Side-chain changes in an antibody Fv against a Holliday junction resolvase

The starting design was an antibody Fv modelled against a helix and the neighbouring strands and loops of a bacterial Holliday junction resolvase, with the light chain making most of the contacts. All structures and binding effects here are model predictions, so please don't take them as experimental results.

Target sequence: MNKKAKGNRNEYKTMRLLESVGYECFRMAASKGAFDVIAVSPSDVLLIQVKSNRFPSSLEMETIKAFECPINARKLIHVWQDRKRLPVVKEV

Starting Fv: VH: EVQLVESGGGLVQPGGSLRLSCAASGFTFSSYRMNWVRQAPGKGLEWVGQIRTGTQPVTTHYAESVKGRFTISRDDSKNSLYLQMNSLKTEDTAVYYCARGSKRSQSLEYWGQGTTVTVSS VL: DIVMTQTPLSLSVTPGQPASISCKSSQSDLPLKVPNRINWVLQKPGQSPQRLIYEISKRASGVPDRFSGSGSGTDFTLKISRVEAEDVGVYYCMQVILDYTFGQGTKLEIK

A model of the two together, with the target as the first chain:
Amino acid sequence: MNKKAKGNRNEYKTMRLLESVGYECFRMAASKGAFDVIAVSPSDVLLIQVKSNRFPSSLEMETIKAFECPINARKLIHVWQDRKRLPVVKEV
Amino acid sequence: EVQLVESGGGLVQPGGSLRLSCAASGFTFSSYRMNWVRQAPGKGLEWVGQIRTGTQPVTTHYAESVKGRFTISRDDSKNSLYLQMNSLKTEDTAVYYCARGSKRSQSLEYWGQGTTVTVSS
Amino acid sequence: DIVMTQTPLSLSVTPGQPASISCKSSQSDLPLKVPNRINWVLQKPGQSPQRLIYEISKRASGVPDRFSGSGSGTDFTLKISRVEAEDVGVYYCMQVILDYTFGQGTKLEIK
């Protein structure tokens, strides 16, 4: 499986996981911004960068930290590891 | 005055099939995720599955114990939720409840009275 | 799969005394960091289950303020500050990540 296909699959895993707890999720087109998935609920918004088998680089982390968003938005990293049912999650 | 009323329970032999219904009233049925939960005699609660709404296509999700045998469907024009149960086993014997998922937390905020399914030779 | 473990499985309480029920999740770090994953349900004798607590600590409509929920991570607690006769029944914790899973239930009785 190539990197793009694996990355796409993990983004859908994040979406399915968050949809299970009541979020409506949207994928960002192409990796232009800091985040891959936006998840919306009646009470908050999650901005999620999805990674496979590693955390973001220091440059990627600075981009995530610098992103300006409303006070009810939360920034999360989902790191999917092979054959794991749940990701490792970090809140930024 | 949210109301959920299950029906269609009964006695069935192993390997048989049964279809449960849940009639909903007092709310906009099409706007809510709906769940089936069961309780075997003298046992605790077990989630069976969920049917969602919102963006197309409408998705269904099932507990591993029933996947491939049970099918959840809904008819929003009739405010009705259904559970088609095939290849029934004795361990499927339970009271079956329908329950509305809350929009905010997906908690099971309203429950029906339940309908009893007995799978026995 | 996430397992929810309740302790105790049975409680016998003198009216007016407090009660506490523990619920532990098998996942030591819940990966979503979302508070709405833990709920409590009460099933009174001969009745259908009813929602008691949602989002860890929020009381459902009509639930008296003697009921409170708390917790974080893997450890969650339901407390009843002063048990009354109408509180008898089986209390279930539950979580909603991917699959809904319930604890085994805690039966509350009056002494």
């Amino acid at each position: 499986m190539n990197k793009k296909a694996k990355g796409n699959r993990n983004e859908y895993k994040t979406m399915r996981l968050l949809e299970s707890v009541g979020y409506e999720c949207f994928r960002m087109a192409a990796s232009k911004g800091a985040f891959d998935v936006i998840a919306v609920s009646p009470s908050d918004v999650l901005l999620i960068q999805v990674k496979s088998n590693r955390f973001p680089s220091s440059l990627e982390m600075e981009t995530i930290k610098a992103f300006e968003c409303p006070i009810n938005a939360r920034k999360l990293i989902h790191v999917w590891q092979d054959r794991k049912r749940l990701p490792v999650v970090k809140e930024v | 005055e949210v109301q959920l009323v299950e029906s269609g329970g009964g006695l069935v032999q192993p390997g048989g099939s049964l279809r449960l219904s849940c009639a909903a009233s007092g709310f906009t049925f099409s706007s809510y995720r709906m769940n089936w939960v069961r309780q075997a005699p003298g046992k605790g609660l077990e989630w069976v599955g969920q049917i969602r709404t919102g963006t197309q296509p409408v998705t269904t999700h099932y507990a591993e114990s029933v996947k491939g045998r049970f099918t959840i469907s809904r008819d929003d024009s009739k405010n009705s939720l259904y559970l088609q149960m095939n290849s029934l086993k004795t361990e499927d014997t339970a009271v079956y409840y329908c329950a509305r998922g809350s929009k905010r937390s997906q908690s099971l905020e309203y429950w029906g009275q339940g309908t009893t399914v007995t799978v026995s030779s | 799969d996430i397992v929810m473990t309740q302790t105790p499985l049975s409680l016998s309480v003198t009216p007016g005394q407090p009660a506490s029920i523990s619920c532990k999740s098998s996942q030591s770090d819940l990966p979503l960091k979302v508070p709405n994953r833990i709920n409590w349900v009460l099933q009174k004798p001969g009745q259908s289950p009813q929602r008691l607590i949602y989002e860890i600590s929020k009381r459902a409509s009509g639930v008296p303020d003697r009921f409170s929920g708390s917790g974080s991570g893997t450890d969650f607690t339901l407390k009843i500050s002063r048990v009354e006769a109408e509180d008898v029944g089986v209390y279930y914790c539950m979580q909603v990540i991917l699959d809904y899973t319930f604890g085994q239930g805690t039966k509350l009785e009056i002494k």

Numbering runs sequentially along each chain, without an antibody scheme. Fv residues are marked heavy or light, and unmarked residues belong to the target.

In CDR-L3, light I97 rested on V21, while light L98 lay against L17 and R85 and hydrogen-bonded to S20 through its backbone. Light D1 and light D99 formed salt bridges with R85. CDR-L1 spread across L17, Y23, L86, V89 and E91, with a backbone hydrogen bond from light K33 to R74. Heavy R33 bonded to the E19 backbone, and heavy Q106 touched G22. Each mutant was built on and compared with the template, meaning the best design up to that point.

With the starting template as the baseline, heavy R52N/light L98Q left predicted affinity about where it was. Heavy R52 had only grazed E19 and S20, so there was little to lose. Glutamine at light 98 gave up the R85 contact but kept the L17 packing and the backbone bond to S20. Other contacts shifted too, and gains and losses may have balanced.

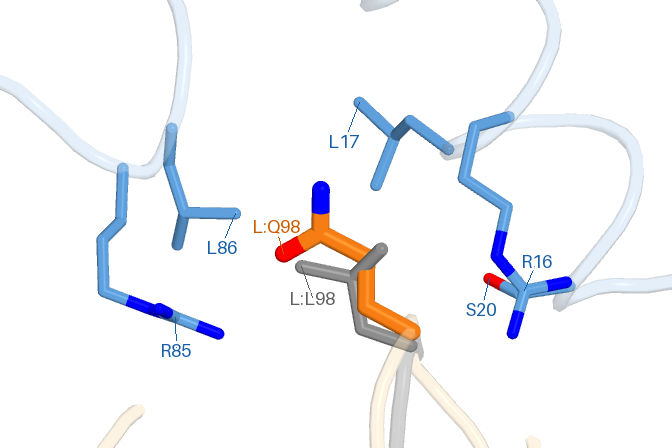
Light L98Q is shown near R16, L17, S20, R85 and L86, with the old side chain gray, the new one orange and target residues blue. These views use one predicted model apiece and draw its polar contacts as dashes; the text goes by what most predictions agree on, which may be fewer bonds.

As a variant of the template, light L32F was a weaker predicted binder. The leucine had packed against L17, whereas the mutant could not be placed reliably. A rigid aromatic ring may have been too bulky for that space.

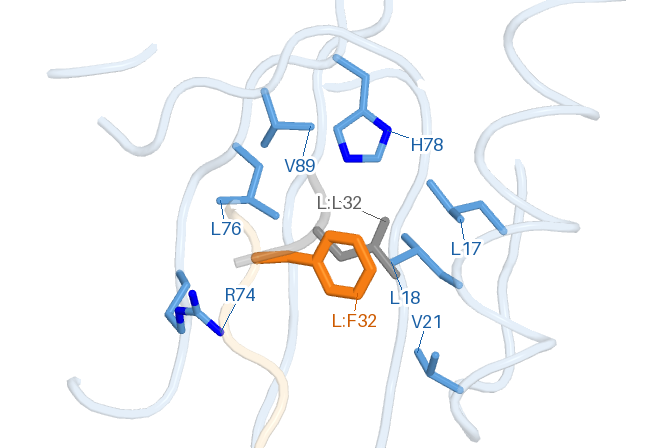
Light L32F is shown with surrounding target residues, including L17, L18, V21 and L76.

Against the template, the light P31D variant won on predicted affinity by a wide margin. Proline had rested on V89 and aspartate hardly reached it, so the contacts don't explain the gain. Possibly CDR-L1 benefited from losing proline's backbone constraint, or from a small polar residue at this spot. The change was carried forward.

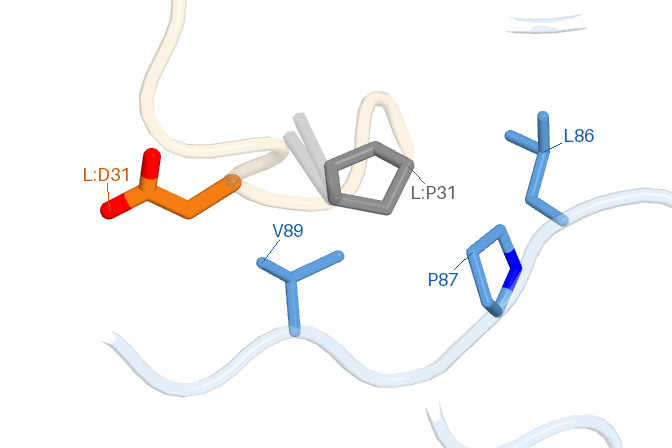
Light P31D is shown beside L86, P87 and V89.

Relative to that new template, heavy R33L/light D31G sharply lowered predicted affinity. Leucine could not make the arginine's hydrogen bond to the E19 backbone, while glycine, like aspartate, only brushed V89. New heavy-chain contacts with R16, S20 and P42 did not compensate. Glycine may have loosened CDR-L1, but the two effects could not be separated.

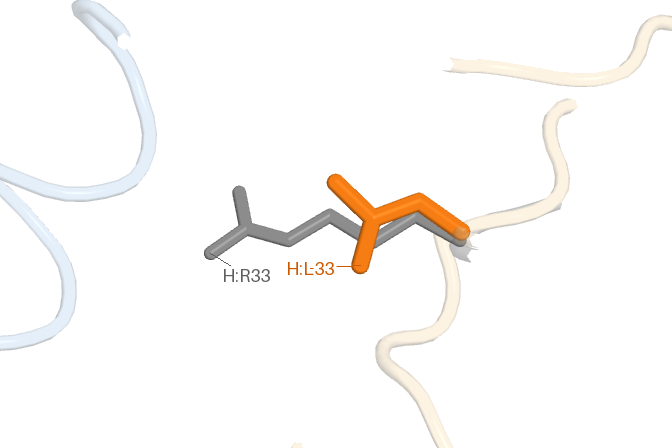
Heavy R33L is shown with the old binder laid onto the new pose and no target residue close enough to draw.

The heavy S105G mutant was a stronger predicted binder than the template and replaced it. Serine had made no steady contact, and glycine only skimmed S20. Elsewhere, heavy H61 gained packing and a hydrogen bond with R16, and heavy R104 settled on P42, although light L32 left L17. A smaller, more flexible residue in CDR-H3 plausibly let the heavy chain seat itself better.

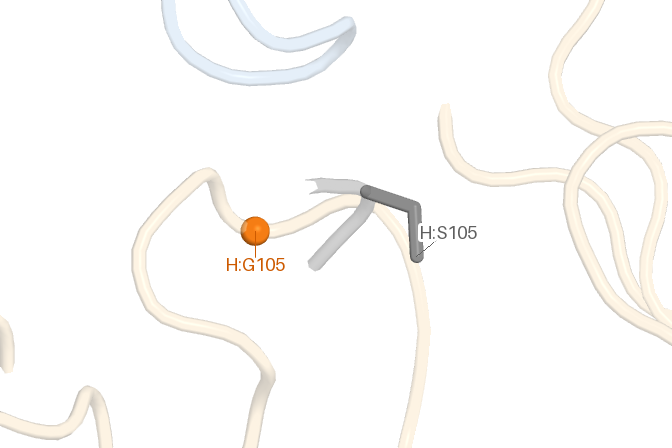
Heavy S105G is shown with the old binder overlaid on the new pose and no target residue within drawing range.

Against the template, light V96S lost heavily on computed affinity. The valine had bonded to S20 through its backbone, and with serine the binding arrangement became uncertain. Serine has the same backbone groups, so valine's branched, nonpolar side chain may have helped hold CDR-L3 in shape.

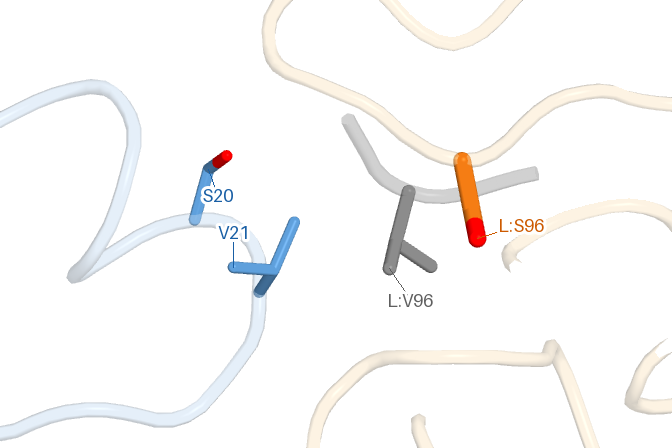
Light V96S is shown next to S20 and V21.

With the template as the baseline, light I97T/L98N greatly reduced predicted affinity. Light I97 had covered V21, and light L98 had lain against R16, L17 and L86 while bonding to S20. No dependable pose emerged for the mutant. Two smaller polar residues probably suited this largely nonpolar patch poorly, though neither could be blamed alone.

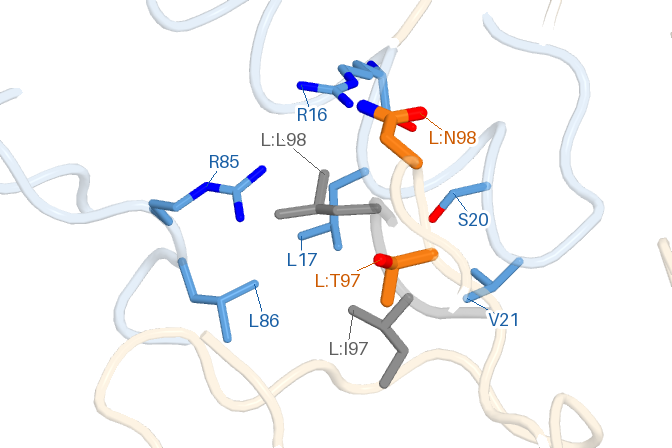
Light I97T/L98N is shown laid onto the earlier design's pose, near R16, L17, S20, V21, R85 and L86.

As a variant of the template, light K33Y was predicted to bind more weakly. Tyrosine kept lysine's backbone bond to R74 and its packing against L76, V89 and E91, and even added K90, but light V96 lost its bond to S20. The ring may have nudged the light chain out of position, and it also removed a positive charge near E91.

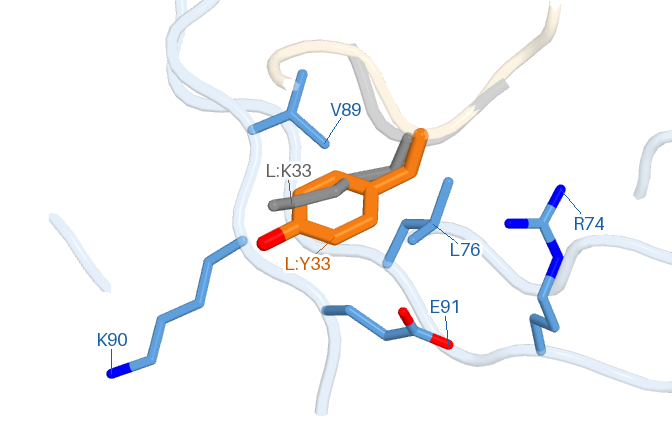
Light K33Y is shown against R74, L76, V89, K90 and E91.

Against the template, the light I97A variant lost badly on predicted affinity. Where isoleucine had pressed on V21, alanine made only glancing contacts with L17, S20, R85 and L86. R16 also lost its hydrogen bond from heavy H61 and its salt bridge from light D99, and light V96 let go of S20. That spread suggested the isoleucine's bulk helped position both chains on the helix.

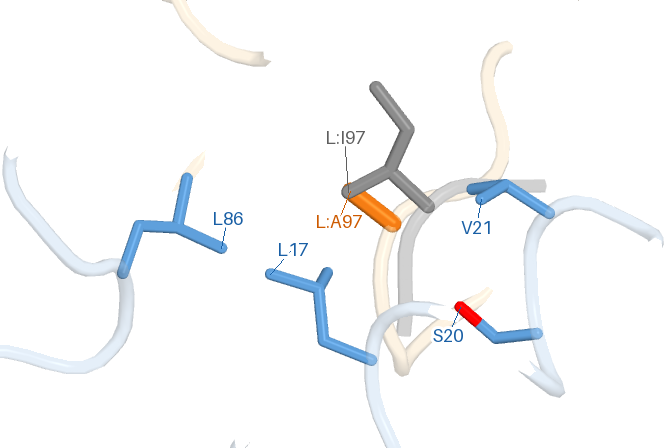
Light I97A is shown among L17, S20, V21 and L86.

Heavy R33K kept modelled affinity at about the template's level. Arginine's hydrogen bond to the E19 backbone disappeared, and lysine found no lasting partner. The bond therefore looked dispensable, at least with the positive charge retained, and its loss alone was unlikely to explain heavy R33L/light D31G.

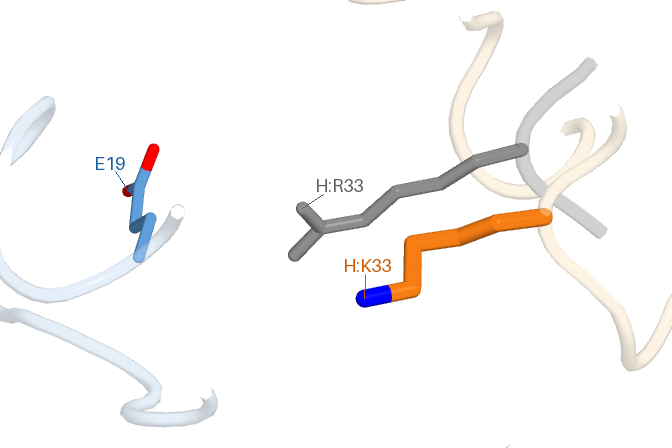
Heavy R33K is shown near E19.

As a variant of the template, light I97D was a far weaker predicted binder. Isoleucine had packed against V21, but the aspartate mutant had no trustworthy placement. Burying a carboxylate against nonpolar side chains costs it its water, which probably added to the loss of packing.

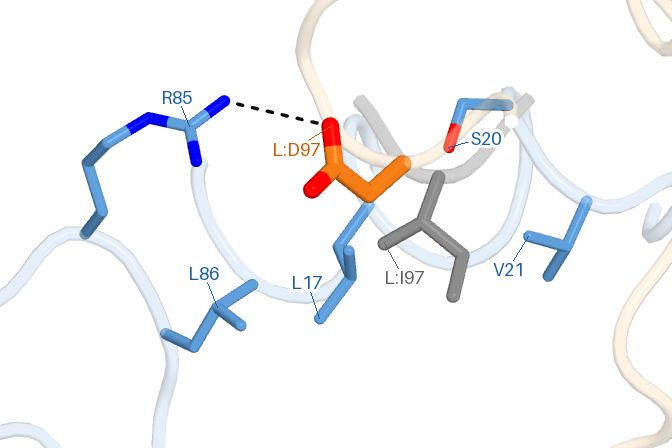
Light I97D is shown with L17, S20, V21, R85 and L86.

Against the template, heavy Q106N/light Y100P won on predicted affinity, and both changes were carried forward. Glutamine had lain across V21 and G22, whereas the shorter asparagine packed against S20 and made a backbone-to-backbone hydrogen bond with it. Heavy G105 gained a similar bond with E19, while light V96 lost its bond to S20. Neither residue at light 100 touched the target steadily. Closer pairing of CDR-H3 with the helix was a plausible cause, but the proline could have contributed by shaping CDR-L3.

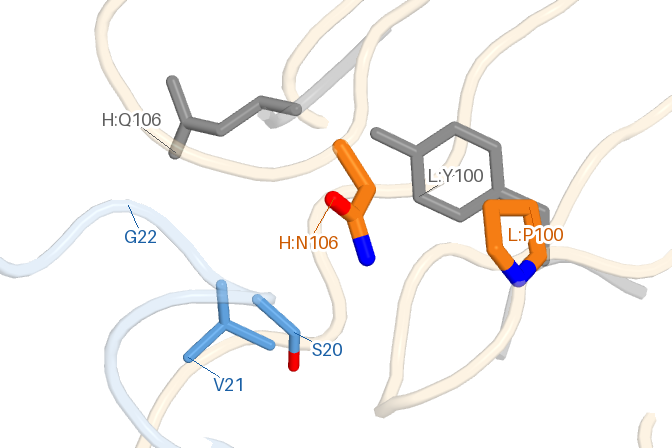
Heavy Q106N/light Y100P is shown with S20, V21 and G22.

With the updated template as the baseline, light V34I lowered predicted affinity. Valine had sat against Y23, and isoleucine met L18 and V21 instead. Both are nonpolar and branched, so the cost probably came from fitting an extra carbon, though the contacts didn't settle it.

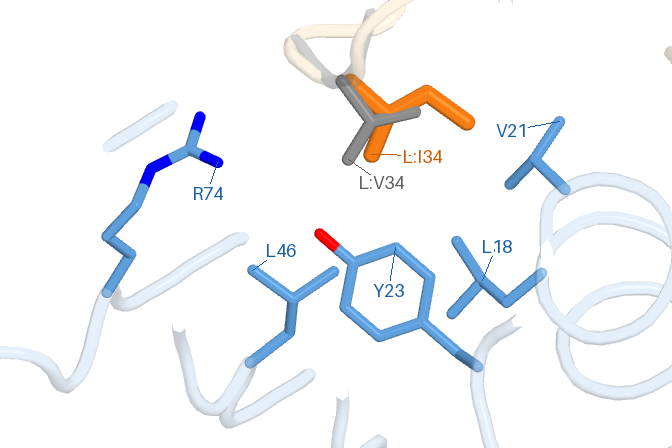
Light V34I is shown among L18, V21, Y23, L46 and R74.

The light R37H mutant was a stronger binder in the predictions and became the template. Histidine packed against V21 and hydrogen-bonded to its backbone just as arginine had, so the contacts offered no explanation. A compact, mostly neutral ring may have done the same job with less flexibility to give up.

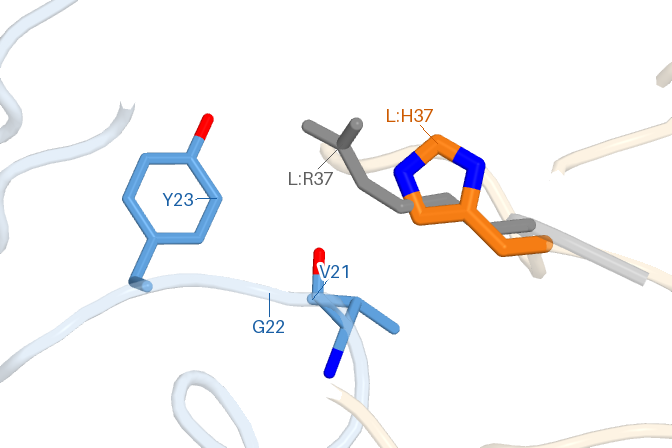
Light R37H is shown beside V21, G22 and Y23.

Against this template, light K33R/I97V lost on predicted affinity. Arginine reproduced lysine's contacts with R74, L76, V89 and E91. Valine, one carbon short of isoleucine, only grazed V21 and its neighbours. The thinner packing was the likelier cause given light I97A, but neither change was tested alone.

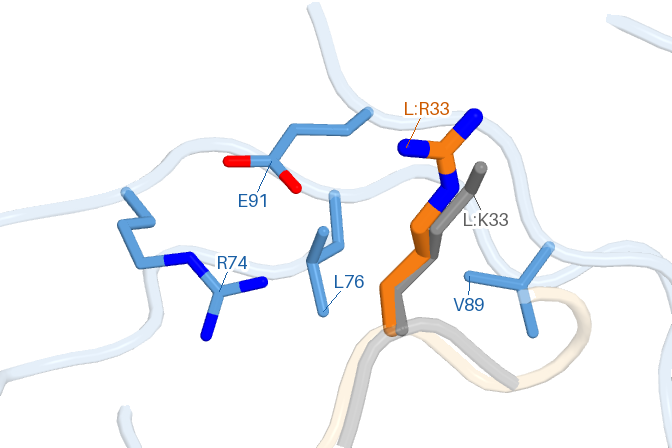
Light K33R is shown against R74, L76, V89 and E91.

Relative to the template, light K33N cut predicted affinity steeply. Asparagine hydrogen-bonded to R74 and E91 but lost lysine's packing across L76, V89 and E91. Light V34 also came off L18, while light L32 picked up L86. Lysine's long aliphatic stem apparently mattered more than the new polar bonds.

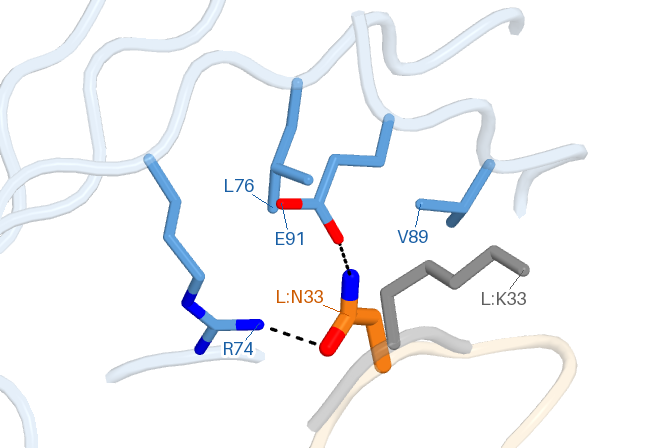
Light K33N is shown beside R74, L76, V89 and E91.

As a variant of the template, light I97S was a much weaker computed binder. With serine replacing the isoleucine that had covered V21, the complex could not be modelled with confidence. This fitted the other changes at light 97, all of which removed nonpolar bulk.

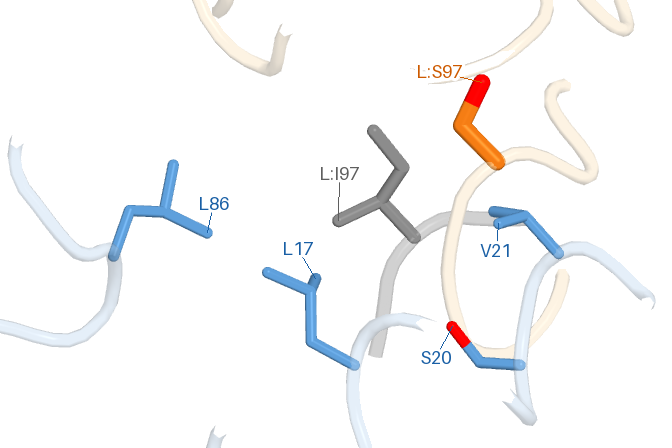
Light I97S is shown near L17, S20, V21 and L86.

Against the template, the light D31N variant roughly tied on predicted affinity. Both side chains made only faint contact with V89. The earlier gain from light P31D therefore probably did not depend on the negative charge.

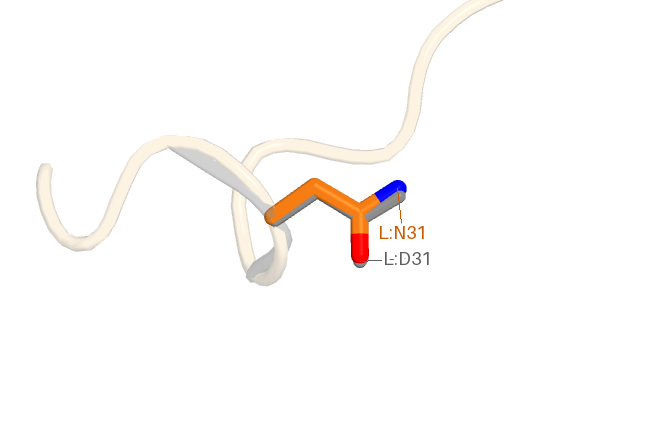
Light D31N is shown with no target residue near enough to draw.

The best design overall combined heavy S105G/Q106N with light P31D/R37H/Y100P. It was predicted to bind far better than the start, and its interface was modelled with confidence.

Final Fv: VH: EVQLVESGGGLVQPGGSLRLSCAASGFTFSSYRMNWVRQAPGKGLEWVGQIRTGTQPVTTHYAESVKGRFTISRDDSKNSLYLQMNSLKTEDTAVYYCARGSKRGNSLEYWGQGTTVTVSS VL: DIVMTQTPLSLSVTPGQPASISCKSSQSDLDLKVPNHINWVLQKPGQSPQRLIYEISKRASGVPDRFSGSGSGTDFTLKISRVEAEDVGVYYCMQVILDPTFGQGTKLEIK

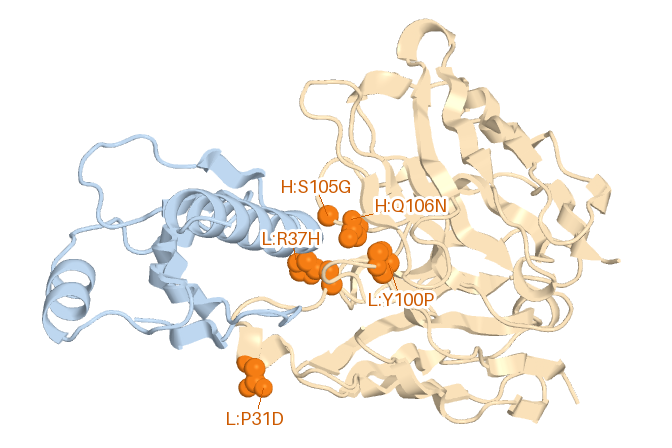
The whole final complex is shown with the target pale blue, the binder pale orange and the side chains that differ from the start as orange spheres.

For this target, the predictions favored well-fitted nonpolar cover of the helix from R16 to V21. That meant isoleucine at light 97 on V21, valine at light 96 beside it, and leucine at light 98, although glutamine was tolerated there in one paired change. On the strands, they favored lysine at light 33, long enough to lie across L76, V89 and E91 while its backbone bonded to R74.

Around that core, they favored compact residues: histidine at light 37 on V21, aspartate or asparagine at light 31, and glycine and asparagine at heavy 105 and 106 for backbone bonds to E19 and S20, with heavy N106 tested only alongside light P100. The best design also met R16 and R85 with light D99, R85 with light D1, R16 with heavy H61 and E19 with heavy R52, though none of those pairings was tested in isolation. The changes to avoid were smaller or polar residues at light 96 and 97, a short or aromatic residue at light 33, extra bulk at light 32 and 34, and proline at light 31.